Scientist: The starting design is a nanobody, set against an FHA domain-containing protein from an unclassified Variovorax. Both chains are numbered sequentially.
Target sequence: MKRSLIQLDHGLSKLTILPSNNVVIGRDSVCDVVVYDERVSRQHVRIAMSRYTSGILDLSSRNGLYVNGFKVKAGQLRHLDVIRIGNTRFRFFETAPVGPDSALALMQST
Starting binder sequence: QVQLVESGGGLVQAGGSLRLSCAASGSNSEFNGIGWYRQAPGKQRELVAAIFVFGITNYADSVKGRFTLSRDNAKNTVYLQMNSLKPEDTAVYYCNVEDDKEYWGQGTQVTVSS
How does it sit?

Colleague: Its three binding loops cover a patch of strands and loops on the target, roughly R46 to L57 plus N21, N22 and the G75-Q76 edge. In CDR1, N32 hydrogen-bonds the backbone of the target's N21 and M49. In CDR2, F52, V53, F54 and I56 supply most of the greasy contact. In CDR3, E98 and E102 face the target's R51, and D99 uses its backbone to hydrogen-bond N21. All of this is computed: nothing has been tested at the bench, and a model predicts every pose and every effect on binding.

Scientist: The first candidate carries F52->Y in CDR2. F52 lies against the target's S50 and T53, and the mutation adds a hydroxyl to the ring. What happens?

Colleague: Predicted affinity is essentially unchanged, so the baseline keeps F52. Y52 stays against S50 and T53 and gains a hydrogen bond to T53. The preserved aromatic ring probably matters more here than the added polar group.

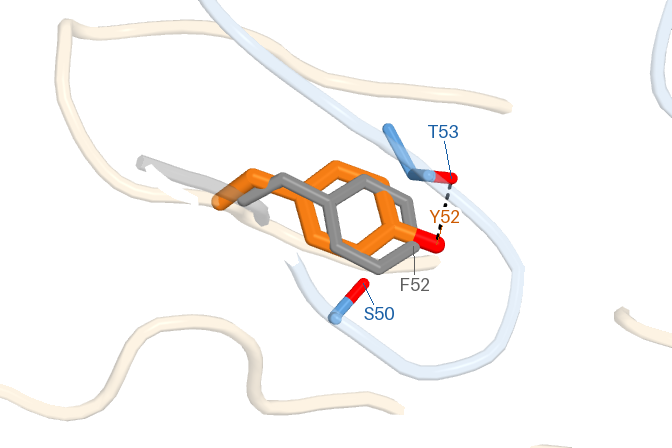
F52->Y beside the target's S50 and T53, with the old side chain in gray, the new one in orange and the target's residues in blue. Dashes in these pictures mark polar contacts in a single prediction; the text goes by what most predictions agree on, which may be fewer bonds.

Scientist: Two positions along is F54, which covers the target's R46, A48, G55, I56 and L57. The next candidate has F54->N, a smaller, polar side chain.

Colleague: It ranks worse than the baseline, and F54 stays. The model offers no reliable placement for N54, so there are no new contacts to read. Asparagine likely gives up too much nonpolar surface for a patch containing A48, I56 and L57.

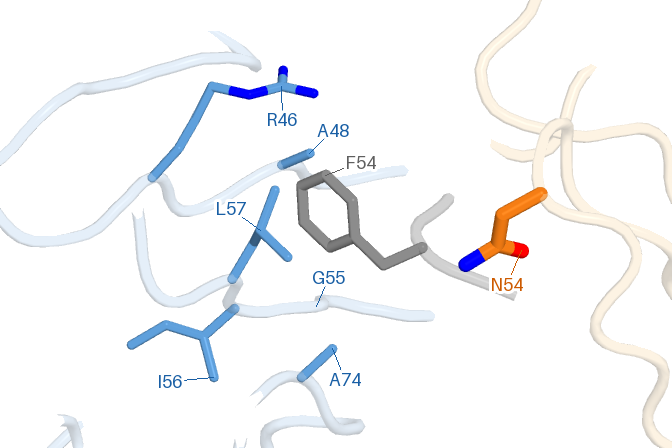
F54->N laid onto the earlier pose, near the target's R46, A48, G55, I56, L57 and A74.

Scientist: Now CDR3. E102 packs against the target's R51 and forms a salt bridge with it. The mutation is E102->W, trading a negative charge for a large aromatic ring.

Colleague: A predicted loss, so E102 remains. W102 has no dependable pose, but tryptophan cannot form a salt bridge with R51, and that may be the cost.

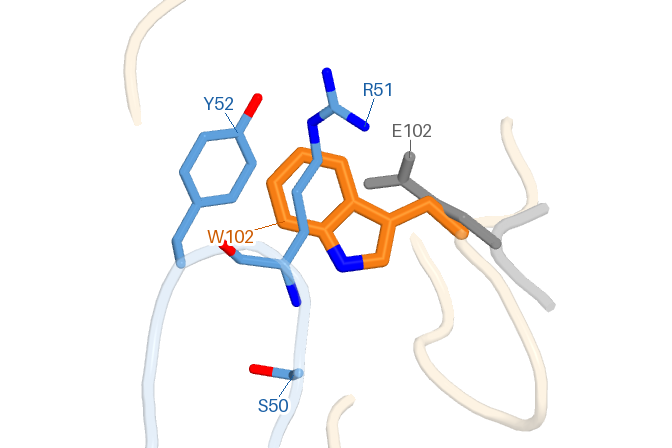
E102->W laid onto the earlier pose, near the target's S50, R51 and Y52.

Scientist: Back at F52, still against S50 and T53, a candidate carries F52->I. That is nonpolar like phenylalanine, but branched and not aromatic.

Colleague: This one underperforms the baseline in silico, and F52 is kept. I52 is not placed with confidence. Since tyrosine held level here, the missing ring is a reasonable suspect.

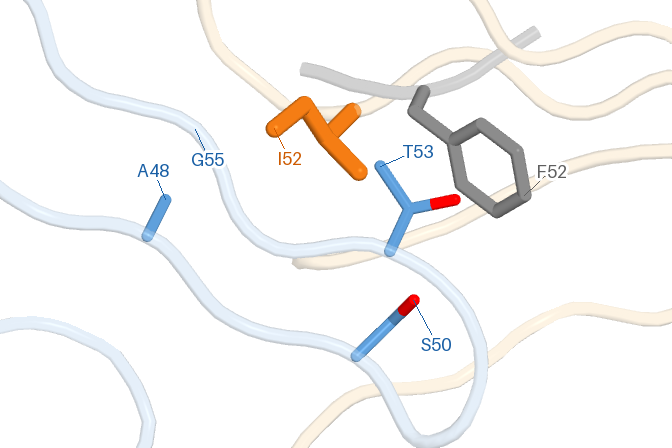
F52->I near the target's A48, S50, T53 and G55.

Scientist: And F54->Y? The old ring contacts R46, A48, G55, I56 and L57 on the target, and the new one adds a hydroxyl.

Colleague: It ranks better, and Y54 enters the baseline. The new side chain still covers A48, G55, I56 and L57, though it lets go of R46, while the binder's N32 now reaches A48. Tyrosine may suit the spot by keeping the broad ring and tolerating polar surroundings.

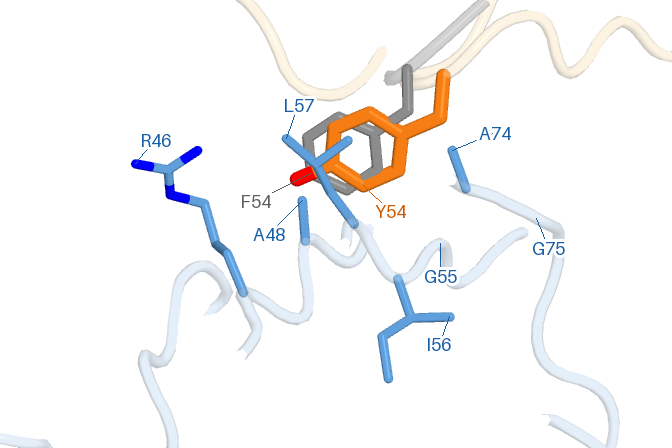
F54->Y near the target's R46, A48, G55, I56, L57, A74 and G75.

Scientist: Next come three mutations together, Y54->I/D100->T/E102->W. Y54 has the contacts just described, D100 hydrogen-bonds N22 and the backbone of N21, and E102 holds its salt bridge with R51.

Colleague: Predicted affinity is far lower, and none of the three is carried forward. No new side chain has a trustworthy pose. Two acids disappear at once, which plausibly hurts, but the blame cannot be divided among the three.

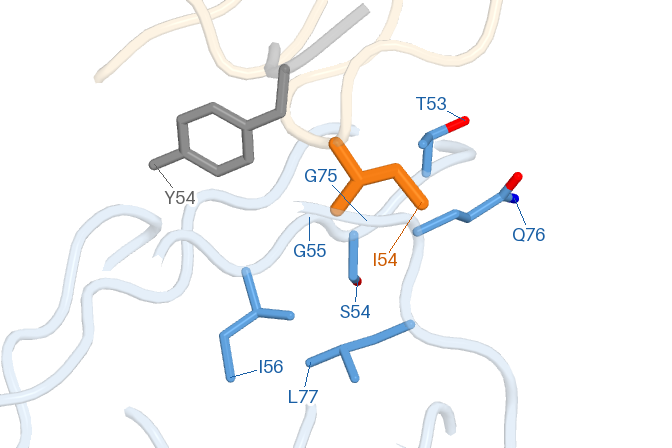
Y54->I, from the Y54->I/D100->T/E102->W candidate, laid onto the earlier pose near the target's T53, S54, G55, I56, G75, Q76 and L77.

Scientist: F52 again, with the same S50 and T53 contacts. This time it is F52->T, small and partly polar.

Colleague: A large predicted loss; F52 stays in the baseline. T52 has no confident placement. Threonine has neither the ring nor the bulk of phenylalanine, which probably leaves S50 and T53 poorly covered.

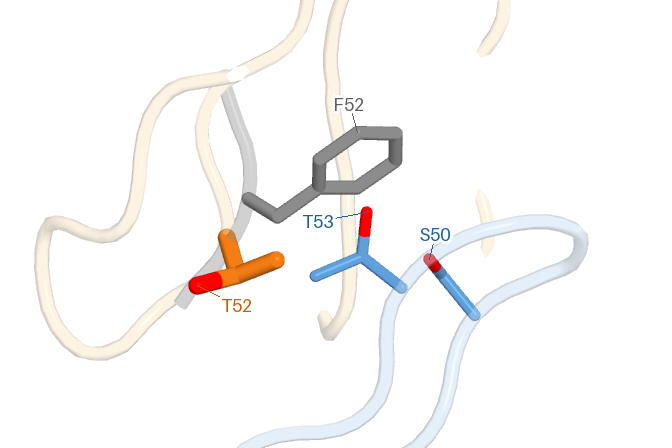
F52->T near the target's S50 and T53.

Scientist: Another triple: F52->V/Y54->F/D100->W. The old residues are F52 on S50 and T53, Y54 on A48, G55, I56 and L57, and D100 hydrogen-bonded to N22 and the backbone of N21.

Colleague: The candidate ranks far worse, so the baseline is untouched. None of the replacements is reliably posed. Tryptophan at 100 drops the acid that makes those hydrogen bonds, a possible contributor, though nothing here isolates it.

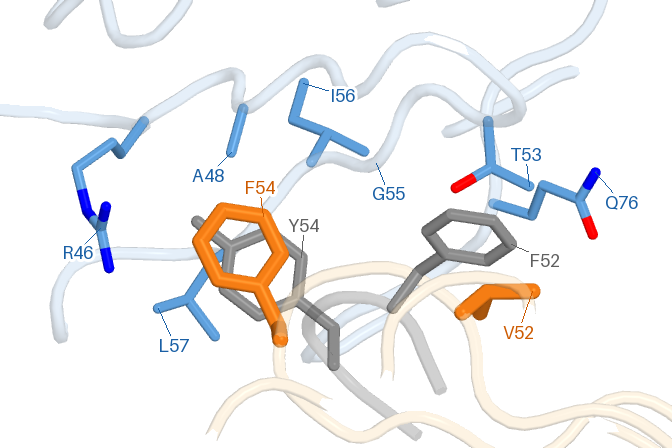
Y54->F and F52->V, from the F52->V/Y54->F/D100->W candidate, near the target's R46, A48, T53, G55, I56, L57 and Q76.

Scientist: What about Y54->M by itself? It replaces the ring over A48, G55, I56 and L57 with a flexible, nonpolar chain.

Colleague: It underperforms in silico, and Y54 holds its place. M54 lacks a dependable pose. Methionine is greasy enough, so the loss more likely reflects the missing aromatic ring.

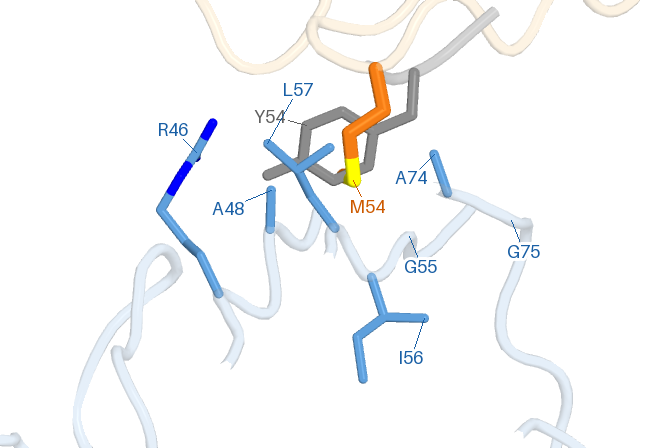
Y54->M near the target's R46, A48, G55, I56, L57, A74 and G75.

Scientist: Then Y54->F/I56->G/D100->N. Y54 and D100 have the same contacts as before, and I56 rests on the target's T53 and Q76.

Colleague: Worse than the baseline by prediction, and all three mutations are dropped. The new side chains are not confidently placed, so the contacts don't say which change is responsible. Asparagine does remove the negative charge at 100, which may be part of it.

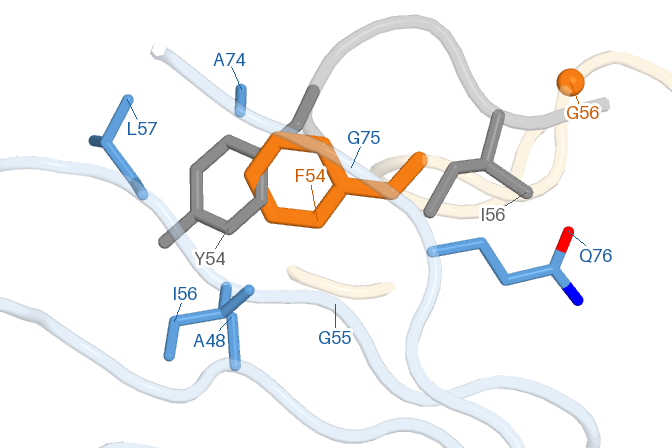
Y54->F and I56->G, from the Y54->F/I56->G/D100->N candidate, near the target's A48, G55, I56, L57, A74, G75 and Q76.

Scientist: D100 on its own now, with its hydrogen bonds to N22 and the backbone of N21. The mutation is D100->E, the same charge on a slightly longer side chain.

Colleague: A predicted gain, and E100 joins the baseline. It keeps both hydrogen bonds and also packs against N21. The extra length probably allows that added contact without giving up the acid.

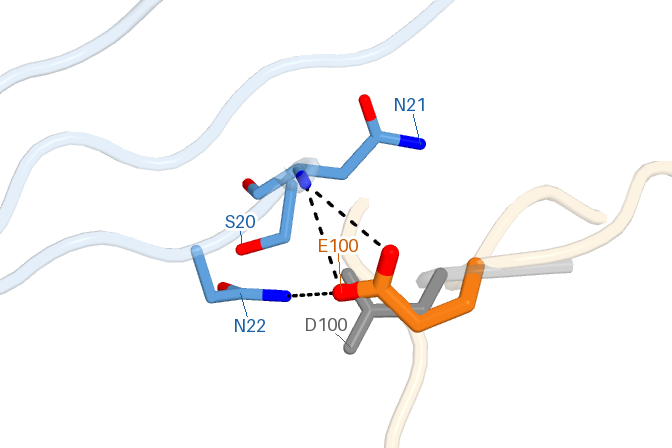
D100->E near the target's S20, N21 and N22.

Scientist: I56->G is next as a single mutation. In this baseline I56 touches only the target's Q76, and glycine removes the side chain altogether.

Colleague: Predicted affinity falls sharply, so I56 stays. G56 has no reliable pose. Losing the nonpolar contact with Q76 may contribute, but one contact seems a thin explanation for so large a drop.

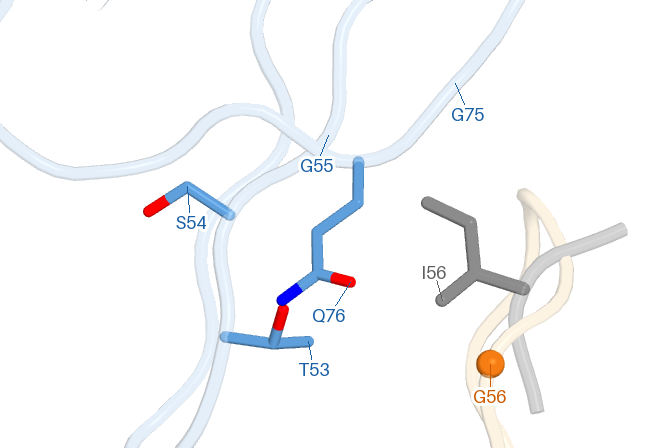
I56->G near the target's T53, S54, G55, G75 and Q76.

Scientist: The following candidate combines G33->A/N58->K/E102->D. G33, in CDR1, has no steady contact; N58, in CDR2, hydrogen-bonds T53; E102 has its salt bridge with R51.

Colleague: It outperforms the baseline in silico, and all three are carried forward. D102 preserves the salt bridge, K58 packs on T53 instead of hydrogen-bonding it, and A33 makes only slight contact with S50. Elsewhere, Y37 hydrogen-bonds R51, E98 gains a salt bridge with R51 and V53 settles on A48, while F52 loses A48, M49 and S54. More polar bonding to R51 could account for the gain, but no single mutation can claim it.

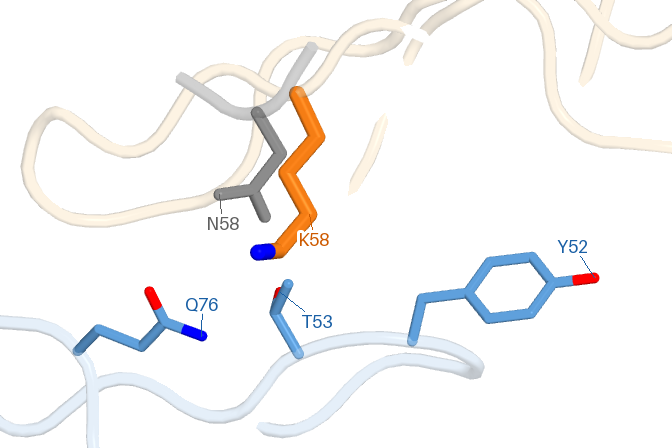
N58->K, from the G33->A/N58->K/E102->D candidate, near the target's Y52, T53 and Q76.

Scientist: From there, F52->R/I56->V/D102->N. F52 now packs on S50, Y52 and T53, I56 on Q76, and D102 pairs with R51.

Colleague: Far worse in the ranking, so the baseline keeps F52, I56 and D102. No replacement is posed with confidence. Asparagine is uncharged and cannot keep the salt bridge with R51, a likely cost, though the three effects remain tangled.

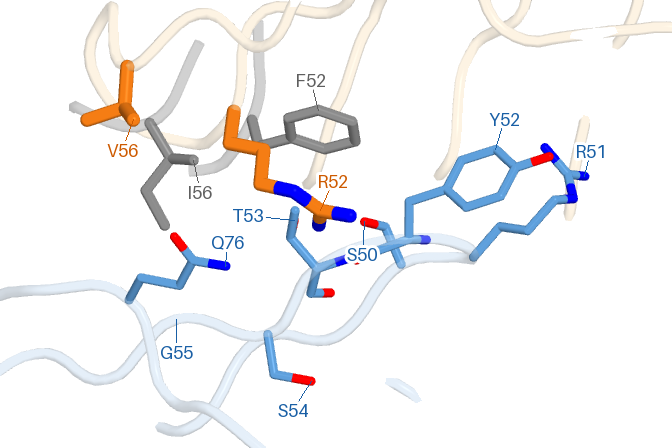
I56->V and F52->R, from the F52->R/I56->V/D102->N candidate, laid onto the earlier pose near the target's S50, R51, Y52, T53, S54, G55 and Q76.

Scientist: N28->T is a CDR1 mutation at a residue with no steady target contact. Does it register?

Colleague: Hardly: the candidate ranks level with the baseline, which keeps N28. T28 makes no steady contact either, so the swap probably happens too far from the target to matter.

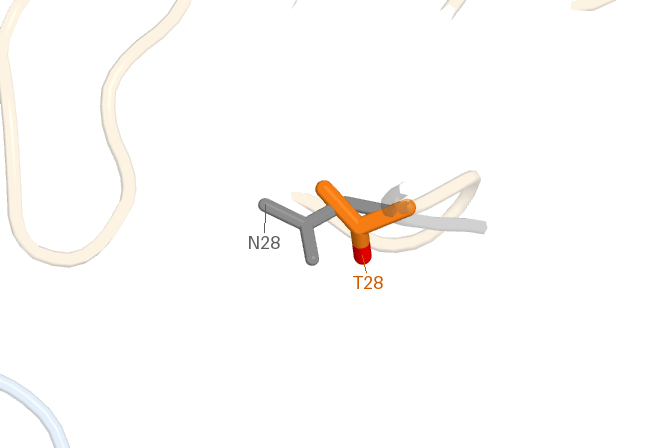
N28->T in CDR1, with no target residue close enough to be drawn.

Scientist: I56->G comes round again, alone, but on a baseline that now has A33, K58 and D102. I56 still touches Q76.

Colleague: This time there is a large predicted gain, and G56 enters the baseline. Glycine itself makes no steady contact. Around it, N32 gains a hydrogen bond to R46 and packing on A48, V53 moves from A48 to L57, F52 leaves S50 and Y54 leaves A48. A smaller residue may let the neighbors resettle, but the contacts don't explain why the same swap ranked far worse before. The background evidently matters.

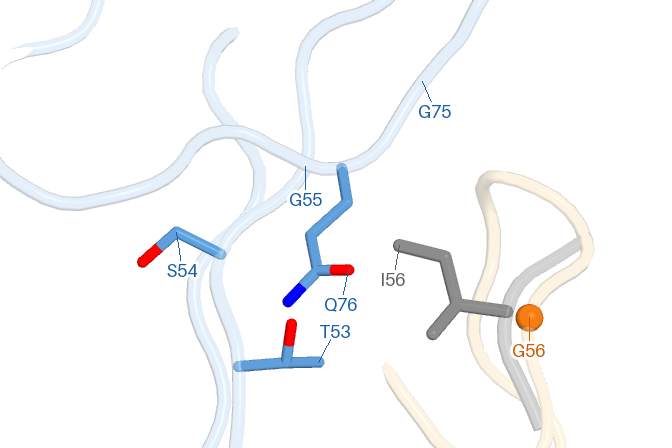
I56->G on the later baseline, near the target's T53, S54, G55, G75 and Q76.

Scientist: D99->F changes a CDR3 residue that hydrogen-bonds N22 and, through its backbone, N21. The charge goes and a ring arrives.

Colleague: No real change in predicted affinity; D99 stays. F99 packs on N22, the backbone of the binder's F31 hydrogen-bonds R46, and N32 packs on M49. Against that, N32 loses its hydrogen bond to N22, and E100 loses its contacts with N21. Gains and losses may roughly cancel.

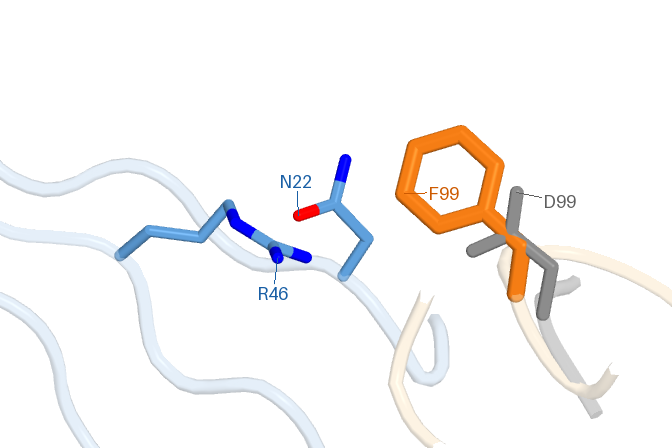
D99->F near the target's N22 and R46.

Scientist: N32->W is next. N32 hydrogen-bonds N22, R46 and the backbone of N21 and M49, and packs on A48. Tryptophan is far bulkier.

Colleague: The candidate ranks far below the baseline, and N32 remains. W32 has no trustworthy pose. A large, mostly nonpolar ring system is unlikely to replace so many hydrogen bonds.

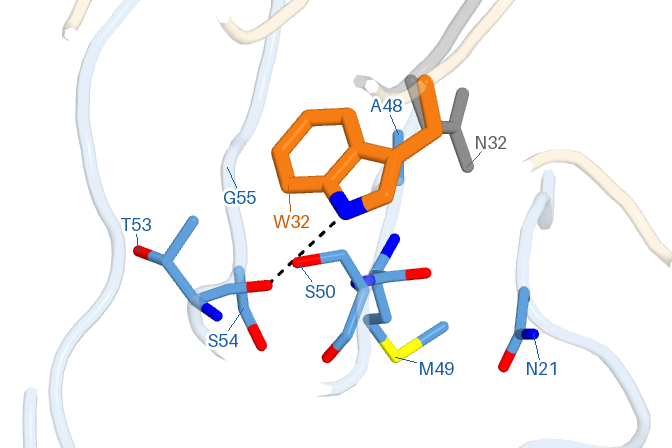
N32->W near the target's N21, A48, M49, S50, T53, S54 and G55.

Scientist: Then Y54->L/K58->S/E98->M. Y54 now hydrogen-bonds T53 and packs on T53, S54, G55, G75 and Q76. K58 lies on Y52. E98 packs on S50 and R51, hydrogen-bonds the backbone of R51 and forms a salt bridge with its side chain.

Colleague: Another large predicted loss, with nothing carried forward. None of the new side chains is reliably placed. Methionine cannot keep E98's salt bridge, which may weigh heavily, but the three changes cannot be separated.

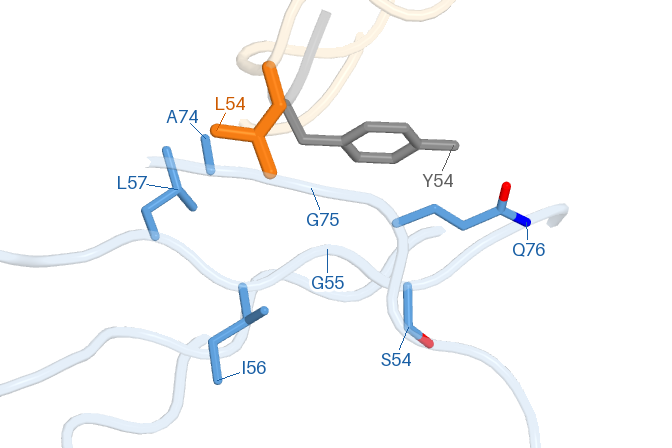
Y54->L, from the Y54->L/K58->S/E98->M candidate, laid onto the earlier pose near the target's S54, G55, I56, L57, A74, G75 and Q76.

Scientist: Which design stands as the overall best?

Colleague: The baseline that gained G56. Relative to the start it carries G33->A/F54->Y/I56->G/N58->K/D100->E/E102->D, and its predicted affinity is far higher.
Best design sequence: QVQLVESGGGLVQAGGSLRLSCAASGSNSEFNAIGWYRQAPGKQRELVAAIFVYGGTKYADSVKGRFTLSRDNAKNTVYLQMNSLKPEDTAVYYCNVEDEKDYWGQGTQVTVSS

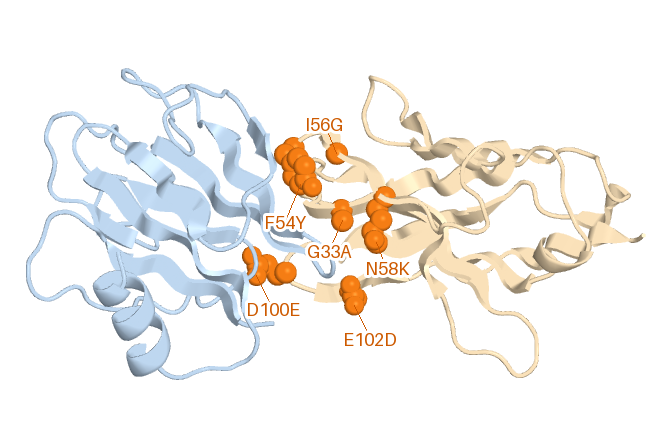
The whole complex, with the target in pale blue, the binder in pale orange and the side chains that differ from the start as orange spheres.

Scientist: So what does this target want from a binder?

Colleague: The predictions favor acids around the target's R51 and N21-N22 region. At 102, glutamate and aspartate both keep the salt bridge with R51, while tryptophan alone ranks worse; asparagine appears only in a losing group. At 98, glutamate makes several contacts with R51, though its loss is tested only alongside other changes. At 100, glutamate beats aspartate directly, while the uncharged replacements lose only in combinations. Position 99 looks more forgiving, since aspartate and phenylalanine rank level.

Scientist: And the other two loops?

Colleague: Position 52 favors an aromatic ring: phenylalanine and tyrosine tie, while isoleucine and threonine lose on their own. At 54, tyrosine outranks phenylalanine, asparagine and methionine in direct comparisons, so a ring with a hydroxyl is the best supported choice. N32 should stay small and polar, because it hydrogen-bonds several target residues and tryptophan is strongly disfavored. Lysine at 58 and alanine at 33 arrived together with D102, so their separate value is unknown. Glycine at 56 helps only in the later background, so it is worth retesting whenever its surroundings change.

Scientist: What should be avoided?

Colleague: Removing the acids that face R51, replacing the ring at 52 or 54 with an aliphatic or small polar side chain, and putting bulk at 32. Those are the model's preferences; whether any of these designs really binds is still unknown.